# Designing a nanobody against a DUF3293 protein

The target is a DUF3293 domain-containing protein from Pseudomonadota.

Target sequence: MTQTEIPPDKISAYLATDYRAGGGPDALVMRIGQHSPELLSLYQNTGSNCALFITAFNPLGQKRDDAANEAAHARLEEGLRAVTYHLIEGEGADAAGKWPAERSYLALGIDADVARELGRLFEQDAVVWIGKDAVPQLLLLR

Starting nanobody, numbered sequentially along the chain: QVQLQESGGGLVQAGGSLRLSCAASGSLSRTYAMGWYRQAPGKQREFVAISLERANLYAGSVKGRFTISRDNAKNTVYLQMNSLEPEDTAVYYCNVYQRLQDYWGQGTQVTVSA

Predicted complex (target, then binder):
Amino acid sequence: MTQTEIPPDKISAYLATDYRAGGGPDALVMRIGQHSPELLSLYQNTGSNCALFITAFNPLGQKRDDAANEAAHARLEEGLRAVTYHLIEGEGADAAGKWPAERSYLALGIDADVARELGRLFEQDAVVWIGKDAVPQLLLLR
Amino acid sequence: QVQLQESGGGLVQAGGSLRLSCAASGSLSRTYAMGWYRQAPGKQREFVAISLERANLYAGSVKGRFTISRDNAKNTVYLQMNSLEPEDTAVYYCNVYQRLQDYWGQGTQVTVSA
């Protein structure tokens, strides 16, 4: 059993989240533990074999005002564009619509160790990382 | 809060080398990133390199020529710049990112003559 400081109800929320990348009807929609053929195709088209899905919204799970969240979102974009050529805006959303969507990025070519460090740097409880099998996994940072 | 002290800039001929250093002091978090940005005249500040806890990341334009290293005991980051080109001429700024805030040094001039 994995030891974590993150409450079980928050872990359940992560598992129930739709992780969307891109806009419109062609957006990727990913879920933890489920193979994504669309992401696998994106890997092939970009020459990537891993990806990070990350938000800067509501660090440490604490609700913040919209201006603070948008500033953090912009800073995250700046940081990610420094380290990947393939950055796609997205959002994490409750499939049942119970929680406001959190603006996010899907960054290709970020290995798991860098993904953990970026998540901690932006004070997130967890990030989603996807390896070469295109099955999203939850990385708990606390 | 955080104070940054840079050193090592100067004038060098193309093909030469310089080593920049930056020491951080003050209220450092357990988790922080240190790195280098640069700004050439008339251009926006751009990323050069960053040192995370276990990884070093580079802008594509400097990869293979520049090496960042970090001495955590001294909270100091170094940028070894080899094979310098005139296009590397800029003010180089040390950066610390922690607790969702940026901290910047005063900058040190690097000038690469043809």

All structures and outcomes here are computed rather than measured, so every binding effect is a prediction.

## Variant 1

Is there any binding benefit from the binder mutations Tyr32Trp, Arg54Ile and Tyr58His?

Result: None; they are a large predicted liability. In the starting binder, Arg54 in CDR2 makes a backbone hydrogen bond to target Glu117, while Tyr32 in CDR1 and Tyr58 in CDR2 only graze target Leu121 and Ala82, respectively. The variant cannot be placed reliably on the target, so contacts cannot explain the loss. The starting design remains the running best.

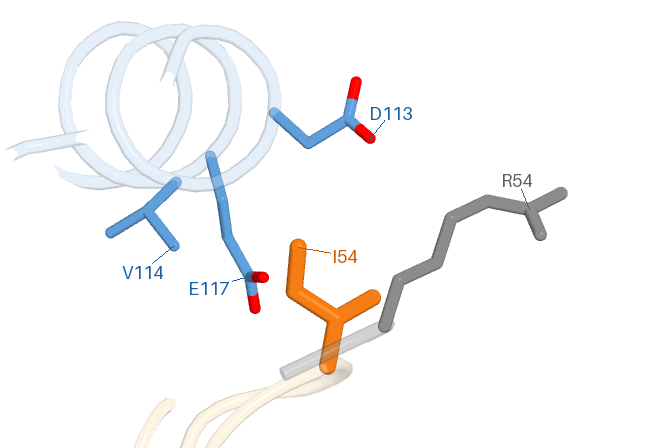
Arg54Ile near target Asp113, Val114 and Glu117, with the old side chain gray, the new one orange and target residues blue. Each close-up shows one of several predicted models, with close polar atoms joined by dashes; a bond that most other predictions lack is treated as absent in the text.

## Variant 2

How does binding shift, if at all, with Tyr32Glu, Tyr58Ser and Tyr97Leu?

Result: Predicted binding shifts downward, and the mutations are dropped. In CDR3, binder Tyr97 rests against target Arg75, Leu121 and Phe122, whereas leucine reaches only Leu121. Binder Thr31 also loses target Arg120. Since binder positions 32 and 58 make little contact to begin with, the missing aromatic ring at 97 is a plausible cause.

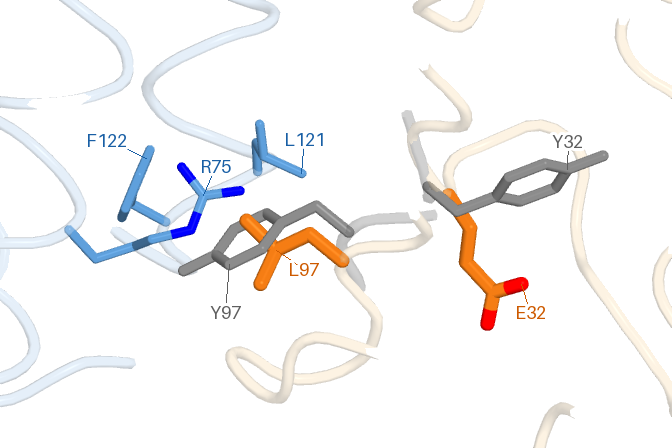
Tyr97Leu and Tyr32Glu with target Arg75, Leu121 and Phe122.

## Variant 3

Are Tyr32His and Leu57Lys bad news for binding?

Result: No, predicted binding rises, making this the running best. Binder His32 only brushes target Leu121, and Lys57 in CDR2 lies against target Val83, just as their predecessors do. Elsewhere, binder Arg54 trades its backbone hydrogen bond to target Glu117 for packing and a salt bridge with target Asp113. That charge pairing may explain the gain, but neither mutation can be credited alone.

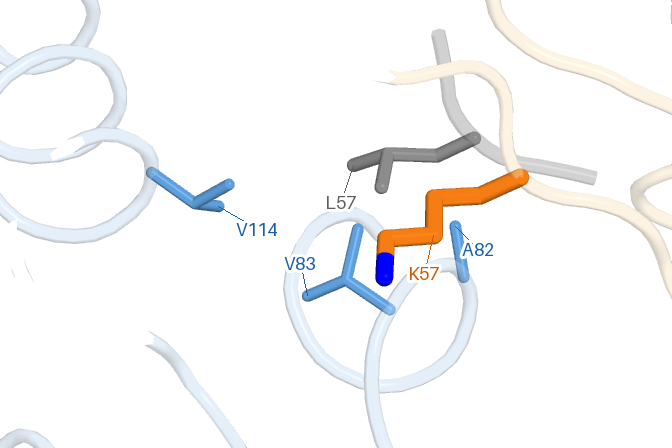
Leu57Lys with target Ala82, Val83 and Val114.

## Variant 4

With Ala55Gly, Tyr97Val and Arg99Gly, does the binder become less sticky toward the target?

Result: Yes, it is predicted to be far less sticky, so variant 3 stands. Before mutation, binder Ala55 in CDR2 and Arg99 in CDR3 hardly meet the target, while Tyr97 engages target Arg75, Leu121 and Phe122. No dependable complex emerges afterward. Valine may be too short to replace the ring, and the glycines may loosen their loops.

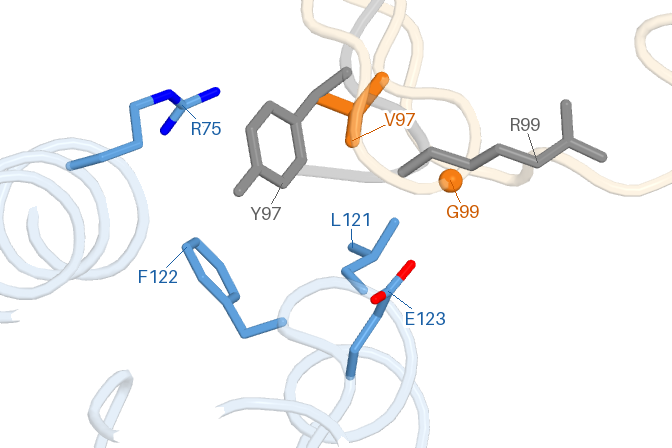
Tyr97Val and Arg99Gly laid onto the earlier design's pose, with target Arg75, Leu121, Phe122 and Glu123.

## Variant 5

Would you expect Thr31Asp, Lys57Trp and Tyr97Phe to destabilise the complex?

Result: No, it is predicted to be stabilised, and all three mutations join the running best. In CDR1, binder Asp31 gives up threonine's packing with target Leu121 but keeps target Arg120 and adds a salt bridge to it. Where lysine meets only target Val83, the broad ring of binder Trp57 covers Ala82, Val83 and Val114 and hydrogen-bonds to the Val83 backbone.

Binder Phe97 keeps tyrosine's contacts, suggesting that the hydroxyl is dispensable, and binder Arg54 regains its bond to target Glu117. The individual contributions cannot be separated.

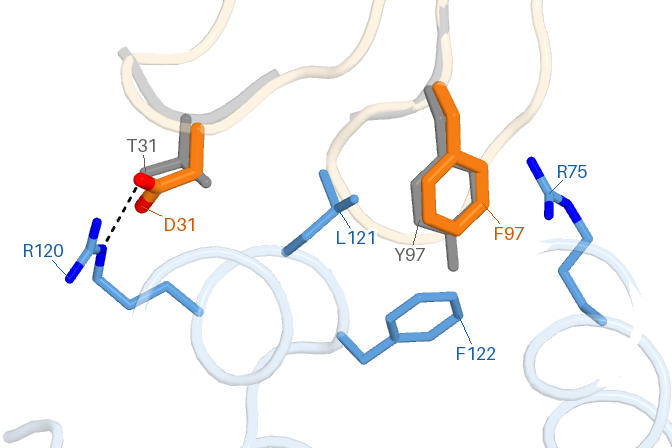
Tyr97Phe and Thr31Asp with target Arg75, Arg120, Leu121 and Phe122.

## Variant 6

Does binding benefit from Asp31Tyr, His32Trp and Leu100Phe?

Result: No, the set is a large predicted liability and is discarded. Binder Tyr31 still lies against target Arg120 but cannot form the salt bridge, Trp32 makes only glancing contact, and Arg54 loses its bond to target Glu117. In CDR3, binder Phe100 keeps target Pro59 and Phe122, loses Glu123, and adds Ala56, Ala72, Arg75 and a backbone hydrogen bond with Leu121. These additions may be outweighed by the lost charge pair.

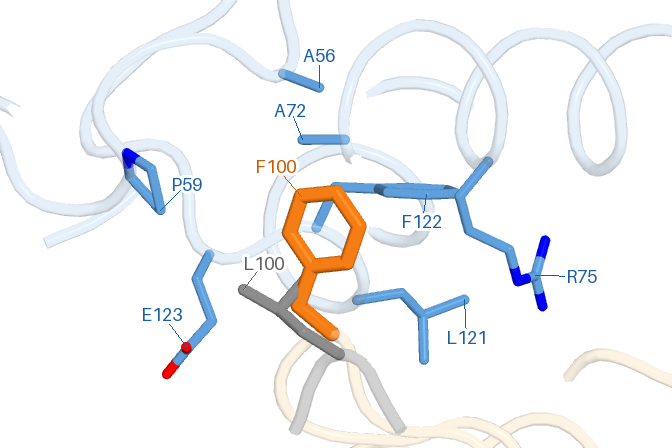
Leu100Phe with target residues including Ala56, Pro59, Ala72, Arg75 and Phe122.

## Variant 7

Which way, if any, does binding shift with Ala33Ser and Leu100Trp?

Result: Predicted binding stays about the same, and variant 5 remains the running best. Binder position 33 in CDR1 skims target Leu121 as either alanine or serine. Binder Trp100 keeps leucine's contacts, extends to target Ala56, Ala72 and Arg75, and hydrogen-bonds to Glu123 and the Phe122 backbone. The contacts do not explain why this brings no gain.

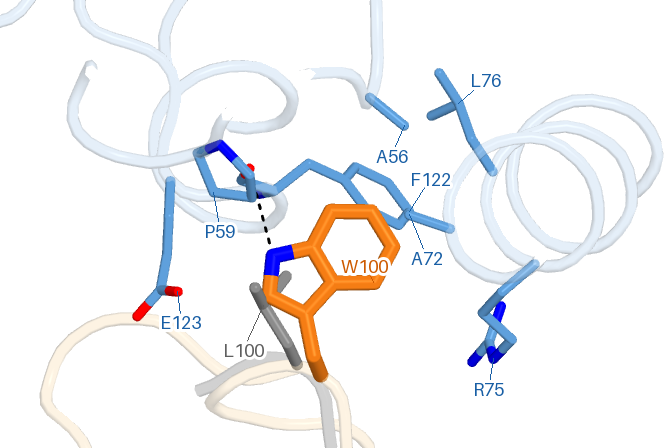
Leu100Trp with target residues including Pro59, Arg75, Phe122 and Glu123.

## Variant 8

Do Ala33Ile and Arg99Glu spell trouble for binding?

Result: Yes, predicted binding suffers greatly, and neither is kept. Both positions make marginal contact before and after, but binder Phe97 loses target Leu121 and binder Arg54 loses its bond to target Glu117. Isoleucine, branched close to the backbone, may disturb its neighbours, while the new glutamate may repel target Glu123.

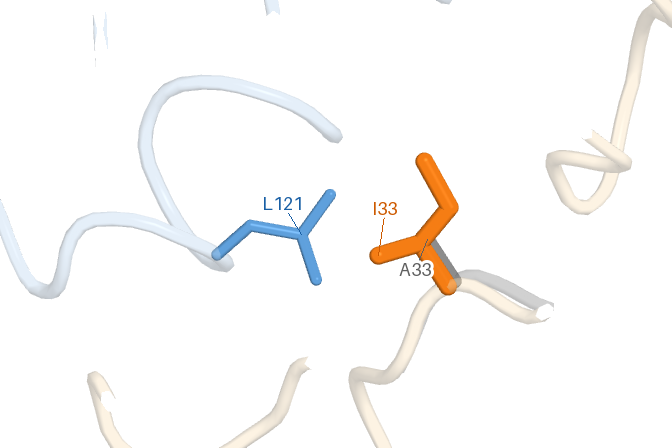
Ala33Ile with target Leu121.

## Variant 9

Do Asp31Thr, His32Tyr and Leu100Trp make the binder less sticky?

Result: Yes, it is modelled as less sticky, so the running best is unchanged. Binder Thr31 recovers target Leu121 but forfeits the Arg120 salt bridge. Binder Tyr32 stays peripheral, Trp100 again makes broad contact, and Arg54 stops packing against target Asp113. Because Trp100 is tolerated in variant 7, the reversions at 31 and 32 are the likelier cause.

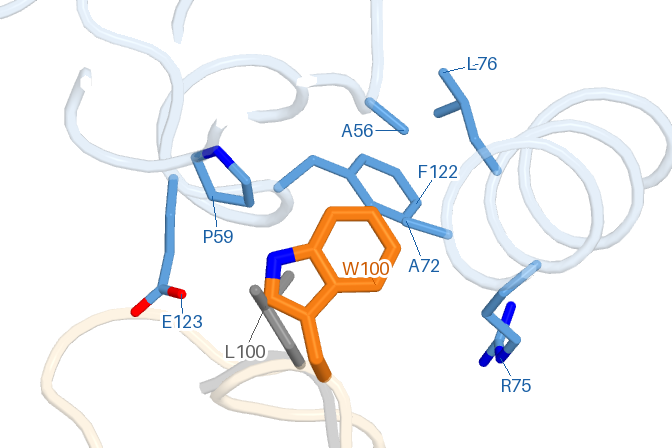
Leu100Trp with target residues including Ala56, Pro59, Ala72, Phe122 and Glu123.

## Variant 10

Are Asp31Ser and Asn95Gly likely to destabilise the complex?

Result: Yes, strong destabilisation is predicted, and both are set aside. In the running best, binder Asp31 pairs with target Arg120, and binder Asn95 in CDR3 scarcely reaches target Arg75. The variant has no trustworthy bound arrangement to inspect. Serine's lack of charge could matter, as could extra flexibility from glycine.

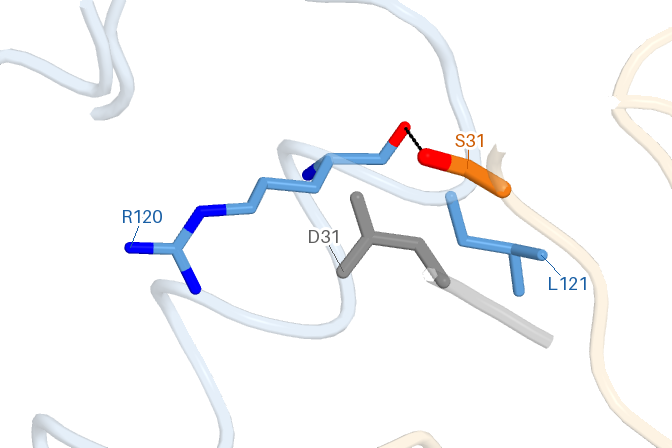
Asp31Ser with target Arg120 and Leu121.

## Variant 11

Is anything gained from Leu100Met and Asp102Asn?

Result: Nothing; the predicted cost to binding is large, and variant 5 stays. Binder Met100 keeps target Phe122 and reaches Ala72 but loses Pro59 and Glu123. Also in CDR3, binder Asp102 packs against target Arg75 and forms a salt bridge, whereas neutral asparagine hardly touches it. Their similar size suggests that charge matters here, though the methionine may share the blame.

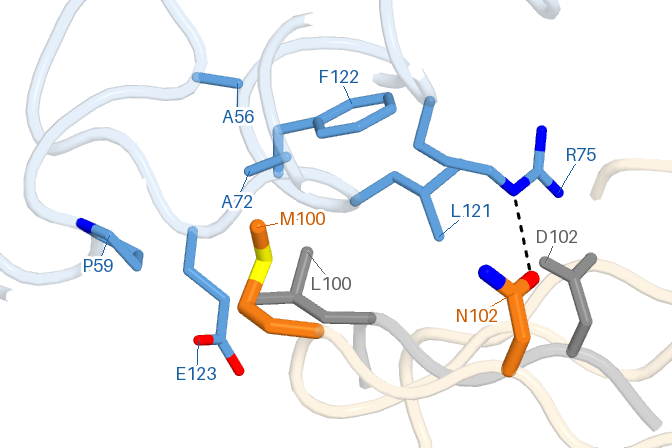
Leu100Met and Asp102Asn with target residues including Pro59, Ala72, Arg75 and Phe122.

## Variant 12

How, if at all, do Trp57Gly and Asp102Ser shift binding?

Result: Predicted binding shifts sharply downward, so neither carries forward. Without the tryptophan ring, binder position 57 loses target Val83 and Val114 and only grazes Ala82. Binder Ser102 offers target Arg75 a hydrogen bond in place of a salt bridge. A new hydrogen bond from binder Tyr37 to target Glu78 apparently cannot compensate.

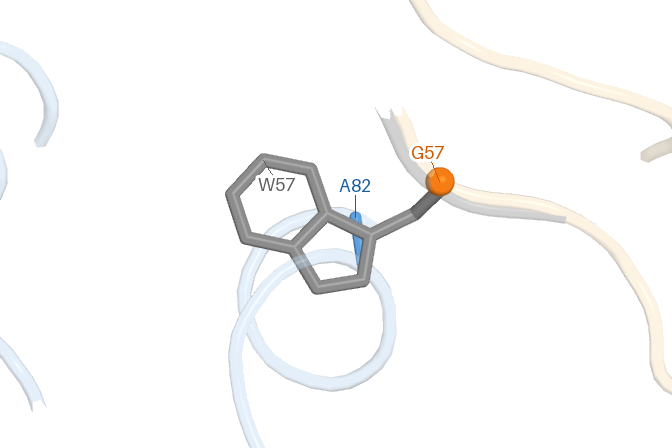
Trp57Gly with target Ala82, the old binder laid onto the new pose.

## Variant 13

Is the combination of Glu53Arg and Phe97Thr bad news for binding?

Result: Yes, predicted binding suffers badly, and the running best holds. Binder Glu53 in CDR2 makes a backbone hydrogen bond to target Glu117 despite their like charges, and binder Phe97 covers target Arg75, Leu121 and Phe122. The variant's placement is too uncertain to show whether arginine helps. The loss fits the other variants lacking a ring at 97, although none isolates that change.

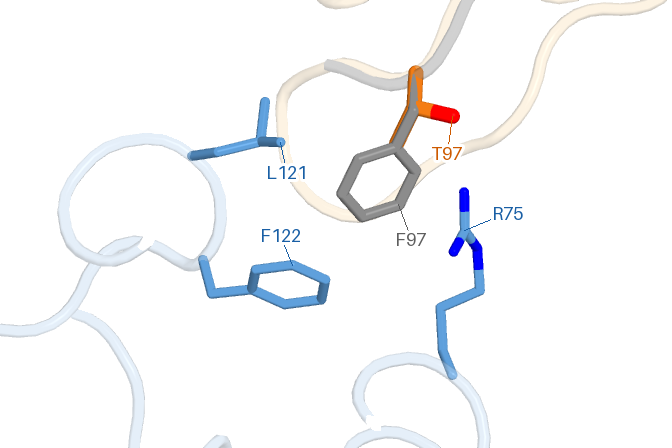
Phe97Thr laid onto the earlier design's pose, with target Arg75, Leu121 and Phe122.

## Variant 14

Does the binder become less sticky with Ala33Met and Glu53Gly?

Result: No, it is predicted to be stickier and becomes the running best. The long, flexible binder Met33 settles against target Leu121, which alanine scarcely reaches, and binder Leu52 now meets Leu121 too. Binder Gly53 removes a negative charge beside target Glu117. Better hydrophobic packing and reduced repulsion plausibly outweigh the losses: the backbone hydrogen bonds from binder positions 53 and 54 to Glu117, and binder Arg54's packing with target Asp113.

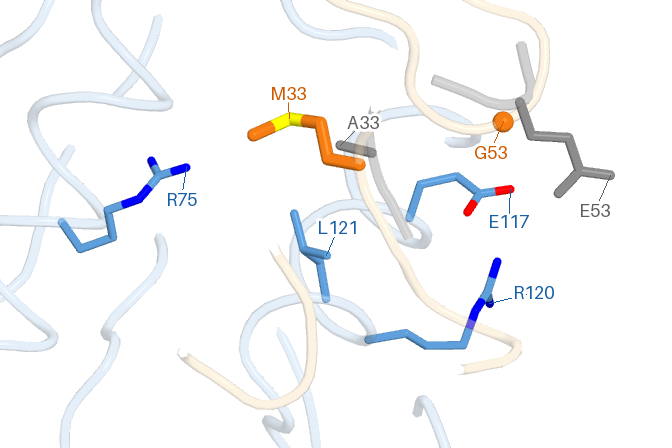
Glu53Gly and Ala33Met with target Arg75, Glu117, Arg120 and Leu121.

## Variant 15

Would Gly53Asn, Arg99Val and Leu100Ile destabilise the complex?

Result: Yes, the predicted destabilisation is large, and they are not kept. The binder shifts on the target. Its Asn53 hydrogen-bonds to target Glu117, its Val99 engages target Arg75 and Phe122, and new packing appears elsewhere. However, binder Ile100 loses target Pro59 and Phe122, binder Leu52 leaves target Leu121, and binder Asp102 no longer packs against Arg75. The new contacts seem a poor exchange for the old.

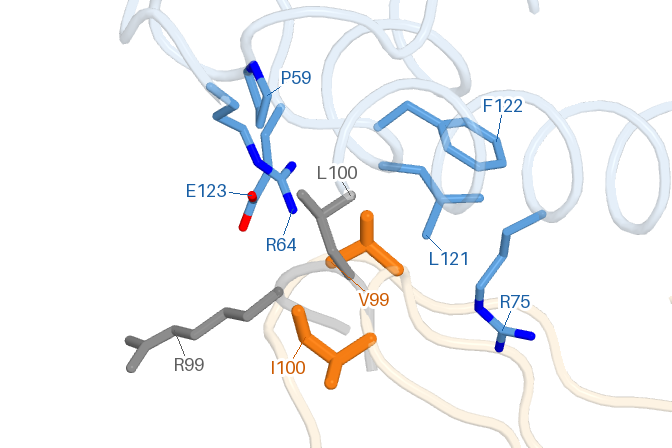
Leu100Ile and Arg99Val with target residues including Pro59, Arg75, Phe122 and Glu123.

## Which design is best overall?

Variant 14 is predicted to bind far better than the starting design. It carries Thr31Asp, Tyr32His, Ala33Met, Glu53Gly, Leu57Trp and Tyr97Phe.

Final sequence: QVQLQESGGGLVQAGGSLRLSCAASGSLSRDHMMGWYRQAPGKQREFVAISLGRANWYAGSVKGRFTISRDNAKNTVYLQMNSLEPEDTAVYYCNVFQRLQDYWGQGTQVTVSA

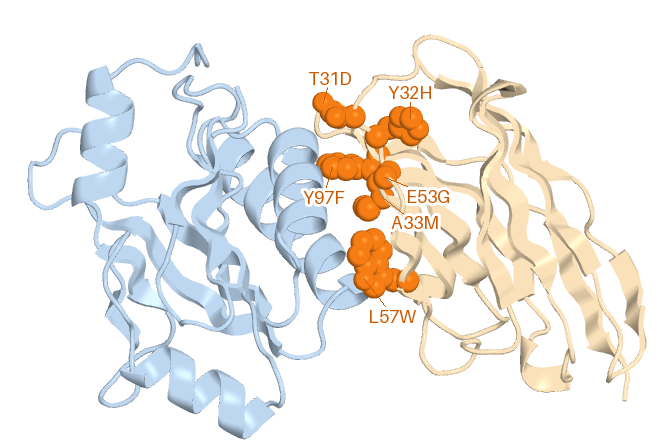
The final complex, with the target pale blue, the binder pale orange and side chains that differ from the start as orange spheres.

## What does this target want from a binder?

Because every variant combines mutations, preferences at single positions are inferences. The predictions favour hydrophobic cover on the target's helices: binder Met33, Leu52 and an aromatic ring at 97 surround target Leu121, with the ring also meeting Arg75 and Phe122. Nearby, binder Trp57 covers target Val83 and Val114, and binder framework residue Phe47 covers target Ala82. Leucine at binder position 100 suffices for target Pro59 and Phe122, with no evident advantage from larger rings.

The predictions also favour aspartates at binder positions 31 and 102, pairing with target Arg120 and Arg75 respectively, and glycine at 53 beside target Glu117. They argue against neutralising those aspartates, removing the rings at 57 or 97, or trading these interactions for additional contacts elsewhere.